Target, a DUF6036 domain-containing protein from Listeriaceae: MILDQDVDFLTIILEELNAEMAENNVYADVILIGGLLGKYLLKDEFRETIDIDFMVKEVVNDSSFRKVLAKFYIDEVTVIEIPPPEEIKFAETLRFSNLNVHIPTIEYFALSKLFSTRQKDEEDLKETGILKHSNIPELVNMIDDYKDYVLNPNNKDYNFHNFDDYLQIHGI

Starting binder, a 77-residue minibinder: SEREREKMKLIVMFAAKKALRLAAEASGMEEEFERYMEEGGYEEIRRALSGMSLEELRELRKKLDSRIEELEEFLAQ

In silico complex, binder last:
Amino acid sequence: MILDQDVDFLTIILEELNAEMAENNVYADVILIGGLLGKYLLKDEFRETIDIDFMVKEVVNDSSFRKVLAKFYIDEVTVIEIPPPEEIKFAETLRFSNLNVHIPTIEYFALSKLFSTRQKDEEDLKETGILKHSNIPELVNMIDDYKDYVLNPNNKDYNFHNFDDYLQIHGI
Amino acid sequence: SEREREKMKLIVMFAAKKALRLAAEASGMEEEFERYMEEGGYEEIRRALSGMSLEELRELRKKLDSRIEELEEFLAQ
């Protein structure tokens, strides 16, 4: 089934989004985040999802961009705490005429879930291939570095406090 | 064409998810919506659309757009 391949799903939607942006003289430079990023990076080692979320780096014609996103039922994410958008390293960039979609590295994807307090993000760390595909020494250093970015790094709800447990689950 | 039908199915799945989320917000049932989506809601939506023609999908999208607009107006009060 065409909808069973989330990579195909993403490509189809991005092509349609780009065509609509071109028709409306909109340009955007965005970062893919959330569930479809996970499916793109990990394929069958990630859960099934239709979540598509962007962080916007730059936009030309913002009001028209928001109308275009609404036609595709996409909610723009404008603020995340960790990692800051300007510090995210990209594994690749998908380039279209009016849209650039930056794909974060698996380590930055993992980091976003480690610095989350949400149960769903913990489940992803435990049950998907995120940590198995991550450079663990690099991720350890990133956790230490990014603790300085949060106001209360001792908040016990942050998933990174359980990082060693997650590694043990995957036999790492 | 079959490609156009598949594209419209994807778009309608997004519309349906948004309508369900807004309905859940309007009734204070956001956690139940999240659980529904995790427990097979995506597959239920996909299956409901699987036999629809391109024209049926376009009509459903219009109905979903109207519902979304109503819910957004309600939530903005």
């Amino acid at each position: 089934m065409i909808l069973d391949q989330d990579v195909d799903f993403l490509t189809i939607i991005l092509e349609e989004l780009n065509a609509e942006m071109a028709e409306n003289n909109v340009y955007a430079d965005v970062i893919l985040i959330g569930g479809l990023l996970g499916k793109y990076l990990l394929k069958d080692e990630f859960r099934e999802t239709i979540d598509i979320d962007f962080m916007v780096k730059e936009v030309v014609n913002d009001s028209s961009f928001r109308k275009v996103l609404a036609k595709f039922y996409i909610d723009e994410v404008t603020v995340i705490e960790i990692p800051p958008p300007e510090e995210i390293k990209f594994a690749e960039t998908l380039r279209f005429s009016n849209l650039n979609v930056h794909i974060p590295t698996i380590e930055y994807f993992a980091l976003s879930k480690l610095f989350s307090t949400r149960q769903k993000d913990e489940e992803d760390l435990k049950e998907t291939g995120i940590l198995k595909h991550s450079n663990i020494p690099e991720l350890v250093n990133m956790i230490d570095d990014y603790k300085d970015y949060v106001l209360n790094p001792n908040n016990k709800d942050y998933n990174f406090h359980n990082f060693d447990d997650y590694l043990q689950i995957h036999g790492i | 064409s079959e490609r156009e039908r598949e594209k419209m199915k994807l778009i309608v799945m997004f519309a349906a998810k948004k309508a369900l989320r807004l309905a859940a917000e309007a009734s204070g049932m956001e956690e139940e919506f999240e659980r529904y989506m995790e427990e097979g809601g995506y597959e239920e939506i996909r299956r409901a659309l699987s036999g629809m023609s391109l024209e049926e999908l376009r009509e459903l999208r219009k109905k979903l757009d109207s519902r979304i607009e109503e819910l957004e107006e309600f939530l903005a009060q």

The site on the target combined hydrophobic residues, including F9, I12, I50, I52 and Y73, with acidic ones such as E16, E48, D51, D75 and E123. The binder's first helix laid L10 and F14 on the hydrophobic surface, while its K7, K17, K18 and R21 formed salt bridges. Its other helices contributed further contacts. All structures and binding outcomes described here were computed predictions, not measurements.

The first candidate combined L10→R and K17→E, and it was expected to be a far weaker binder than the starting design. No reliable bound position emerged. Binder L10 had rested on target F9 and I12, and K17 had paired with target D51. Putting a charge on the hydrophobic patch and an acid beside an acid could each have hurt.

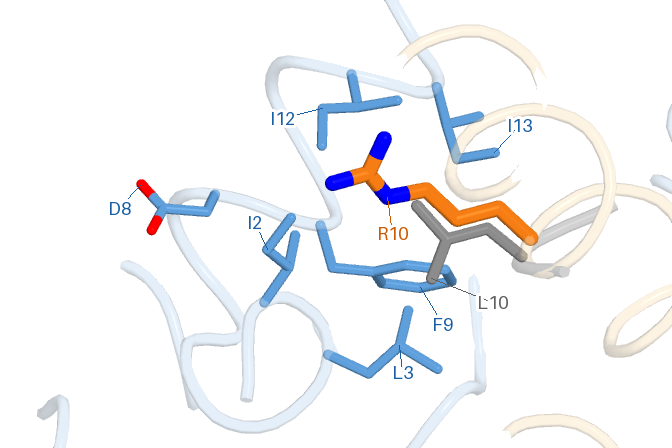
L10→R, laid onto the earlier pose near target F9, I12 and I13, with the old side chain gray, the new one orange and target residues blue. Only one of the repeated predictions is pictured each time, with dashes for its possible hydrogen bonds; the description keeps to bonds found in a majority of the models.

With E6→R, A15→P and E43→K, the modelled interaction became much weaker. The binder could not be placed with confidence. Of the three original residues, only A15 had a steady contact, with target Y73. Proline lacks the backbone hydrogen that a helix needs, making it a plausible culprit.

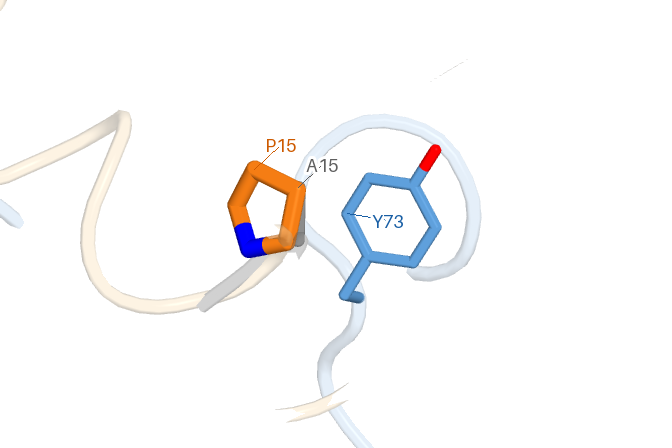
A15→P beside target Y73.

R3→K with E43→Q left the score about level, and the parent sequence was retained. Binder R3 had only grazed target E15, and K3 made no lasting contact. Q43 gained a hydrogen bond to target E48, but binder I11 and F14 lost contact with target Y73 and F9, respectively, perhaps offsetting it.

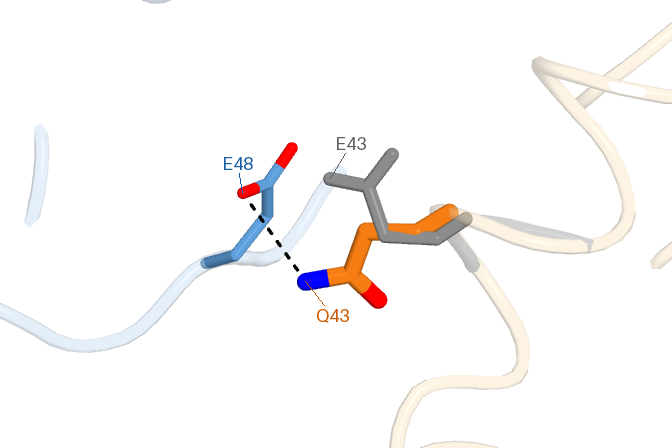
E43→Q beside target E48.

The candidate carrying K18→I and E38→K was far inferior by the score. Its placement on the target was uncertain. Binder K18 had lain against target Y73 and paired with D75, and isoleucine could not supply that charge. Any benefit from removing binder E38's repulsion with target E123 went unseen.

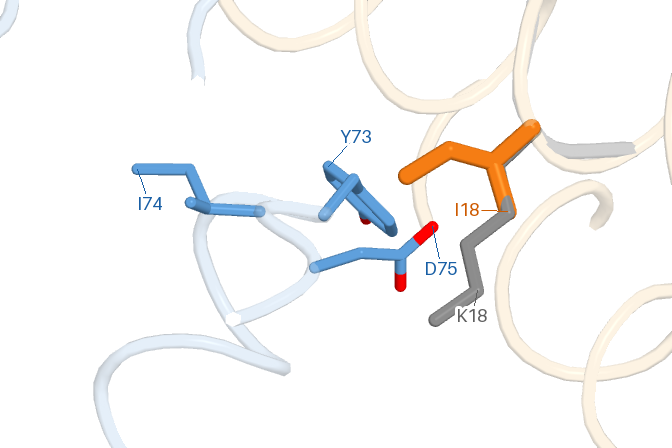
K18→I, laid onto the earlier pose near target Y73, I74 and D75.

E38→R and Y42→L produced a much stronger modelled interaction, and this candidate became the parent sequence. Where binder E38 had faced a like charge, R38 formed salt bridges with target E123, D124 and E127 and a hydrogen bond to the backbone of E123, despite lying near the positive R47. Binder L42 kept the tyrosine's contacts with target E48 and I50 and added T49. Arginine's broad, charged tip seemed well suited to the acidic cluster, although the two changes were not tested separately.

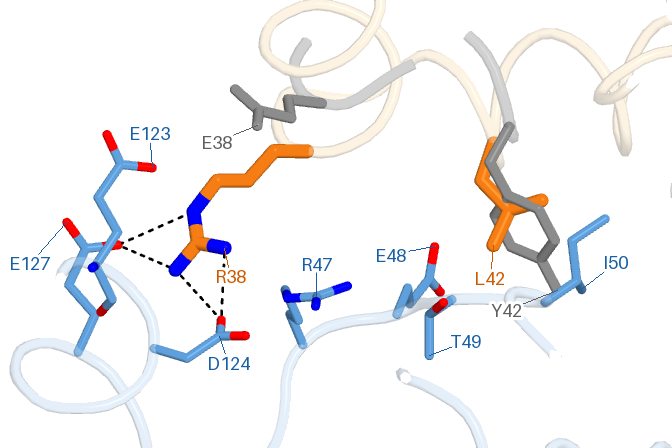
E38→R and Y42→L among target R47, E48, T49, I50, E123, D124 and E127.

Next came L10→E, K17→R and R46→D, together expected to make a weaker binder than the new parent. Binder E10 still met target F9 and I12 but no longer I13, and D46 gave up the arginine's contact with target F9. Binder R17 preserved the salt bridge to target D51, so poorer hydrophobic coverage was the likelier cost.

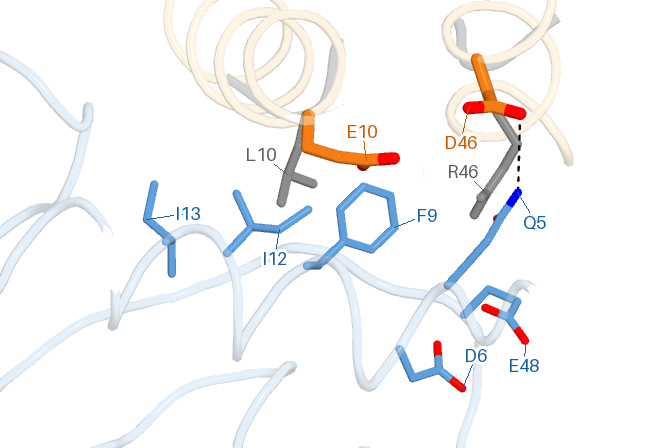
L10→E and R46→D near target F9, I12, I13 and E48.

I11→L with E34→D also weakened the modelled interaction. Binder I11 had brushed target I13, F72 and Y73, whereas L11 settled against F72. Binder E34 had formed a salt bridge with target K120, which D34 hardly reached. Aspartate is one carbon shorter, and that may have mattered even with the charge conserved.

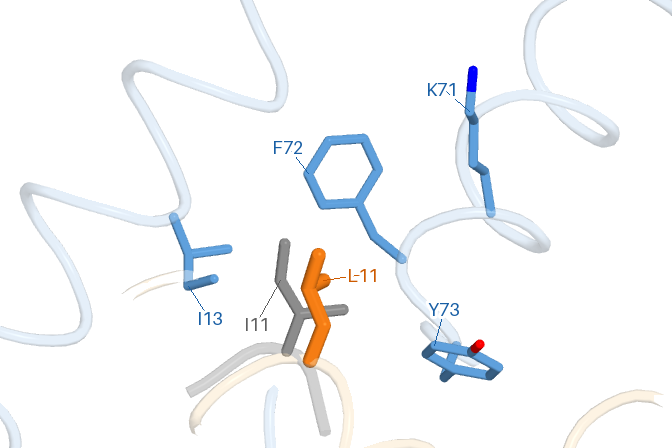
I11→L near target I13, F72 and Y73.

The pairing of L10→E and L20→I scored far below the parent sequence. Binder E10 held on to target F9 but lost I12 and I13. Neither residue at binder position 20 had a steady target contact, so any effect there was presumably indirect, perhaps through isoleucine's lower preference for helices.

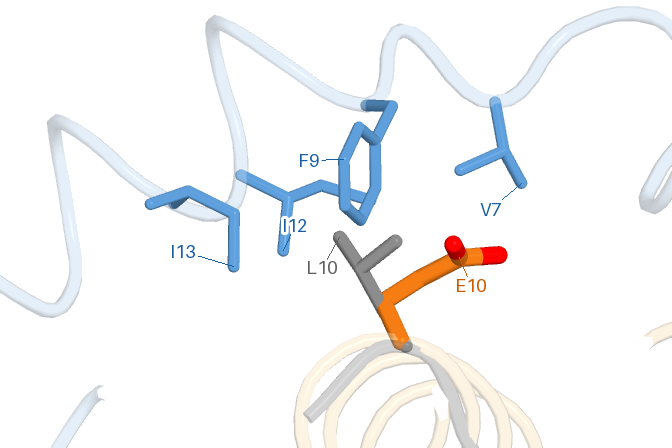
L10→E near target F9, I12 and I13.

When L10→E was joined by E43→R, the candidate was again expected to be a much weaker binder. This time binder E10 kept target F9 and I13 and lost I12. The change at binder position 43 removed a like charge near target E48, and binder R46 gained a salt bridge to that residue, but this apparently did not compensate.

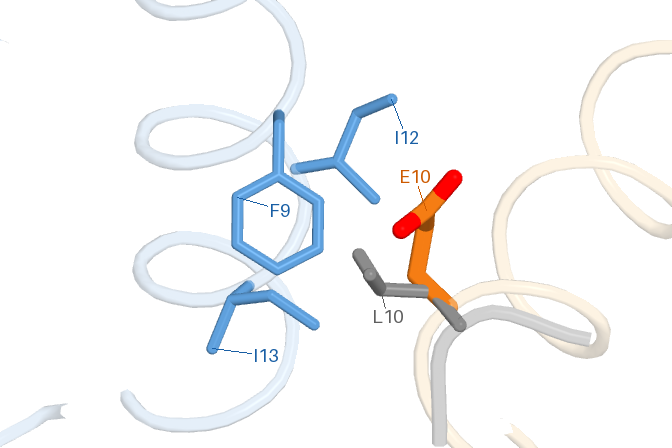
L10→E beside target F9, I12 and I13.

F14→I and R61→D made the modelled interaction far weaker. Binder F14 had spanned target I13, I50, I52 and Y73, while the smaller I14 reached only F9 and Y73. Binder D61 still hydrogen-bonded to target Y73 but lost the arginine's bond to the K71 backbone. Elsewhere, binder K18 parted from target Y73 and R38 lost its bridge to target E123, suggesting a wider shift.

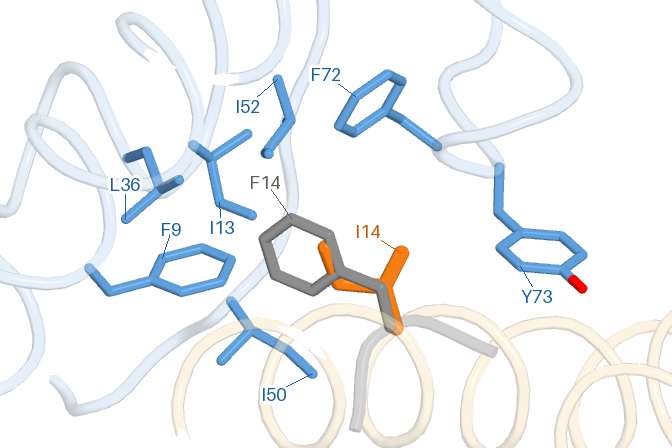
F14→I among target F9, I13, I50, I52 and Y73.

A candidate with L10→P, K17→R and D65→P was far inferior by the score. No dependable complex was obtained. Binder L10 had covered the target's hydrophobic patch, and D65 had hydrogen-bonded to target Y73. The prolines probably disturbed both the first and fourth helices, besides replacing those side chains.

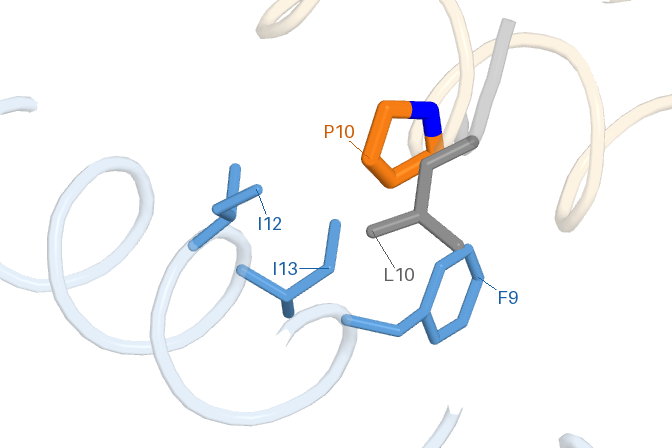
L10→P near target F9, I12 and I13.

F14→M with K17→R was expected to give a stronger binder, and both changes entered the parent sequence. Binder M14 kept target I13 and Y73 and exchanged I50 and I52 for F9 and I74, while binder L10 let go of target I13. R17, like the lysine before it, lay on target I50 and paired with D51. Methionine's long, flexible side chain may have fitted this pocket better than a rigid ring or a short, branched chain.

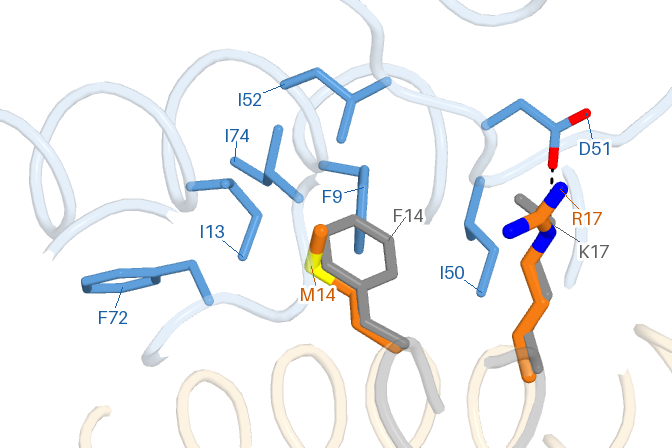
F14→M and K17→R among target F9, I13, I50, D51, I52 and I74.

After A15→V and R38→S, the modelled interaction was much weaker. The binding geometry was left unresolved. Serine could not reproduce binder R38's salt bridges to target E123, D124 and E127, and valine may have crowded target Y73 where alanine had fitted.

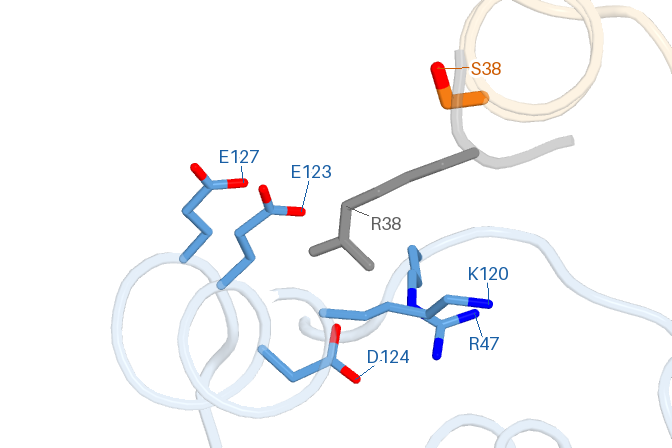
R38→S near target R47, E123, D124 and E127.

L10→E, E43→R and R46→D together scored about the same as the parent sequence, which stayed in place. Binder E10 retained the leucine's contacts with target F9 and I12, and R43 took over the salt bridge to target E48 from position 46. Other contacts were traded, with binder M14 moving from target I13 to I50 and R38 losing target E127.

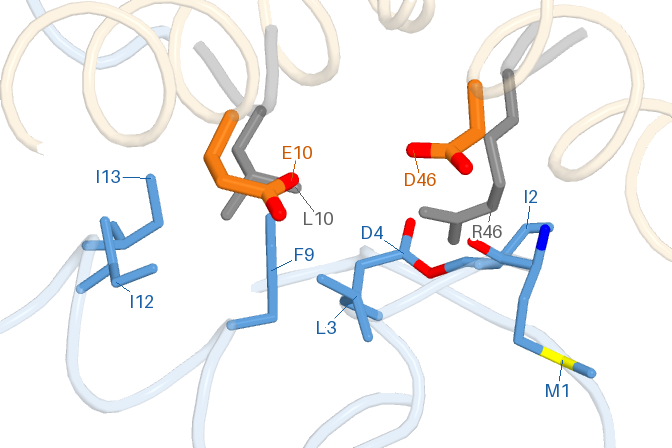
L10→E and R46→D near target I2, L3, F9 and I12.

With only L10→E and R46→D, the modelled interaction was likewise essentially unchanged, and neither change was kept. Binder E10 again touched target F9 and I12, and D46 had no steady partner. The bridge to target E48 was gone, so it appeared dispensable. This sequence differed from the earlier L10→E, K17→R, R46→D candidate only in having M14 for F14, and its better standing pointed to a benefit from the methionine, which here reached target I50 and I52.

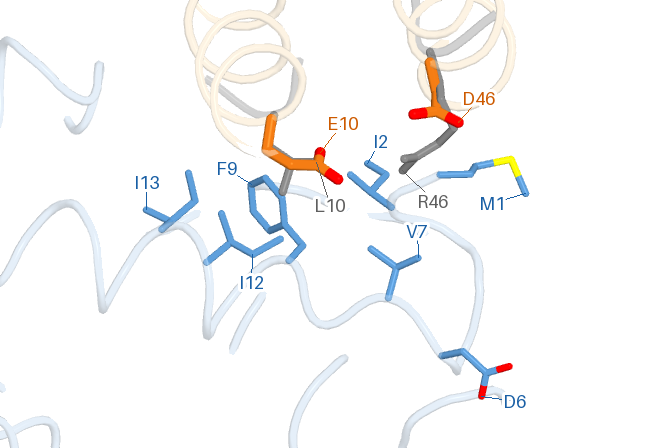
L10→E and R46→D near target I2, V7, F9 and I12.

The combination of E6→L, A15→G and R46→D was superior by the score and became the parent sequence. Binder L6 found a hydrophobic partner in target V7, where the glutamate had had none. G15 only skimmed target Y73, against which the alanine had rested, and D46 exchanged the bridge to target E48 for contact with I2. Binder I11 also gained target F72. Added hydrophobic contact was a reasonable explanation, but no single change could be credited.

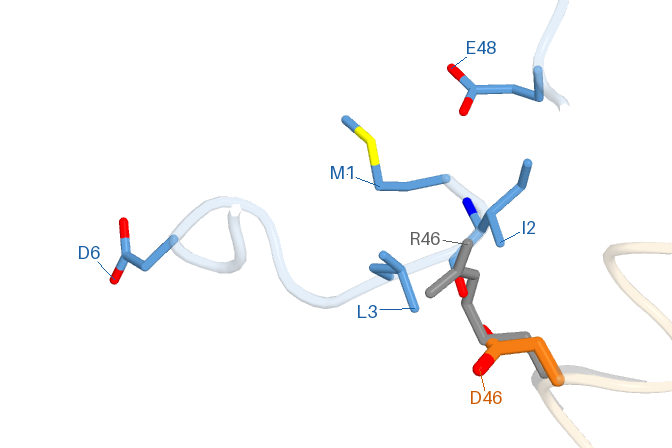
R46→D near target M1, I2, L3 and E48.

K18→F and I68→K were expected to yield a weaker binder. Both binder positions still touched target Y73, but F18 could not form the salt bridge to target D75. That loss, or the new charge at position 68 beside an aromatic ring, may have been responsible.

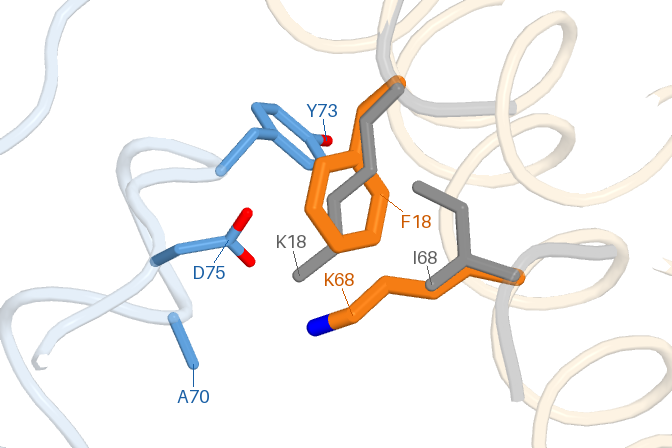
K18→F and I68→K near target A70, Y73 and D75.

For R3→Q, G15→L and E34→D, the modelled interaction was far weaker. The binder had no convincing placement. Binder R3 had scarcely met target E15, so suspicion fell mainly on leucine's bulk beside target Y73 and on shortening binder E34, the partner of target K120.

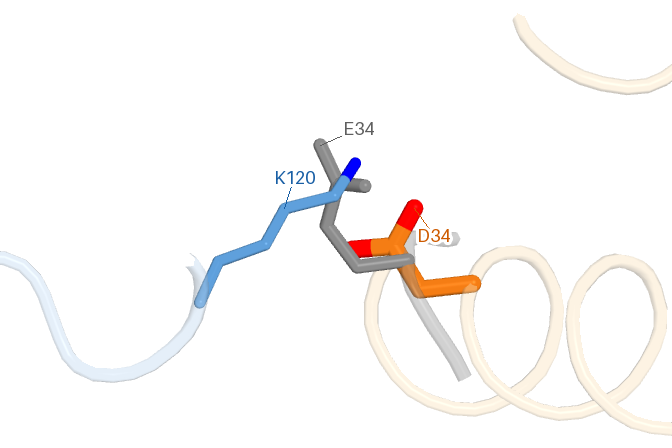
E34→D near target K120.

The best design overall carried E6→L, F14→M, A15→G, K17→R, E38→R, Y42→L and R46→D. It had a confidently modelled interface and was expected to be a far stronger binder than the starting design.

Its sequence: SERERLKMKLIVMMGARKALRLAAEASGMEEEFERYMREGGLEEIDRALSGMSLEELRELRKKLDSRIEELEEFLAQ

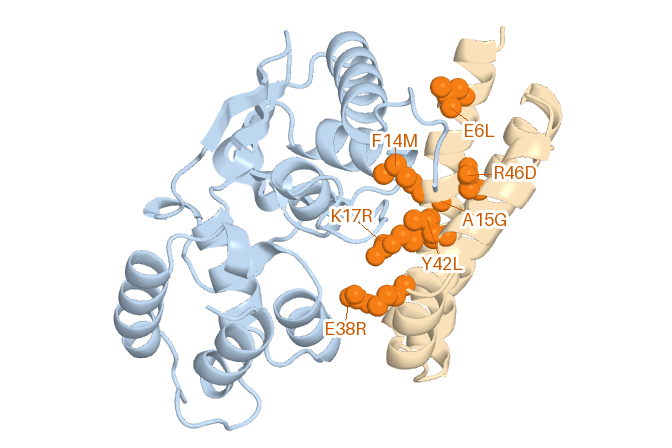
The whole final complex, with the target pale blue, the binder pale orange and side chains that differ from the start as orange spheres.

For this target, the predictions favored a hydrophobic center with well-matched charges around it. Binder L6, L10, I11 and M14 covered target V7, F9, I12, I13, I52, F72 and Y73, and binder L42 lay on target I2 and I50. Methionine was the preferred residue at position 14. Leucine was the safer choice at position 10, since glutamate broke even only in candidates that also had M14 and D46. Target Y73 was further enclosed by binder D65 and I68, and appeared to need a small neighbor, glycine or alanine, at binder position 15.

Around that center, the favored pattern placed positive binder side chains at 7, 17, 18 and 21 against target E16, D51 and D75, arginine at 38 against target E123, D124 and E127, and glutamate at 34 against target K120. Binder positions 3, 43 and 46 seemed more forgiving. Although mostly tested in combination, the changes that the predictions argued against were prolines within helices, larger side chains at 15, loss of the positive charge at 17, 18 or 38, and a shorter acid at 34.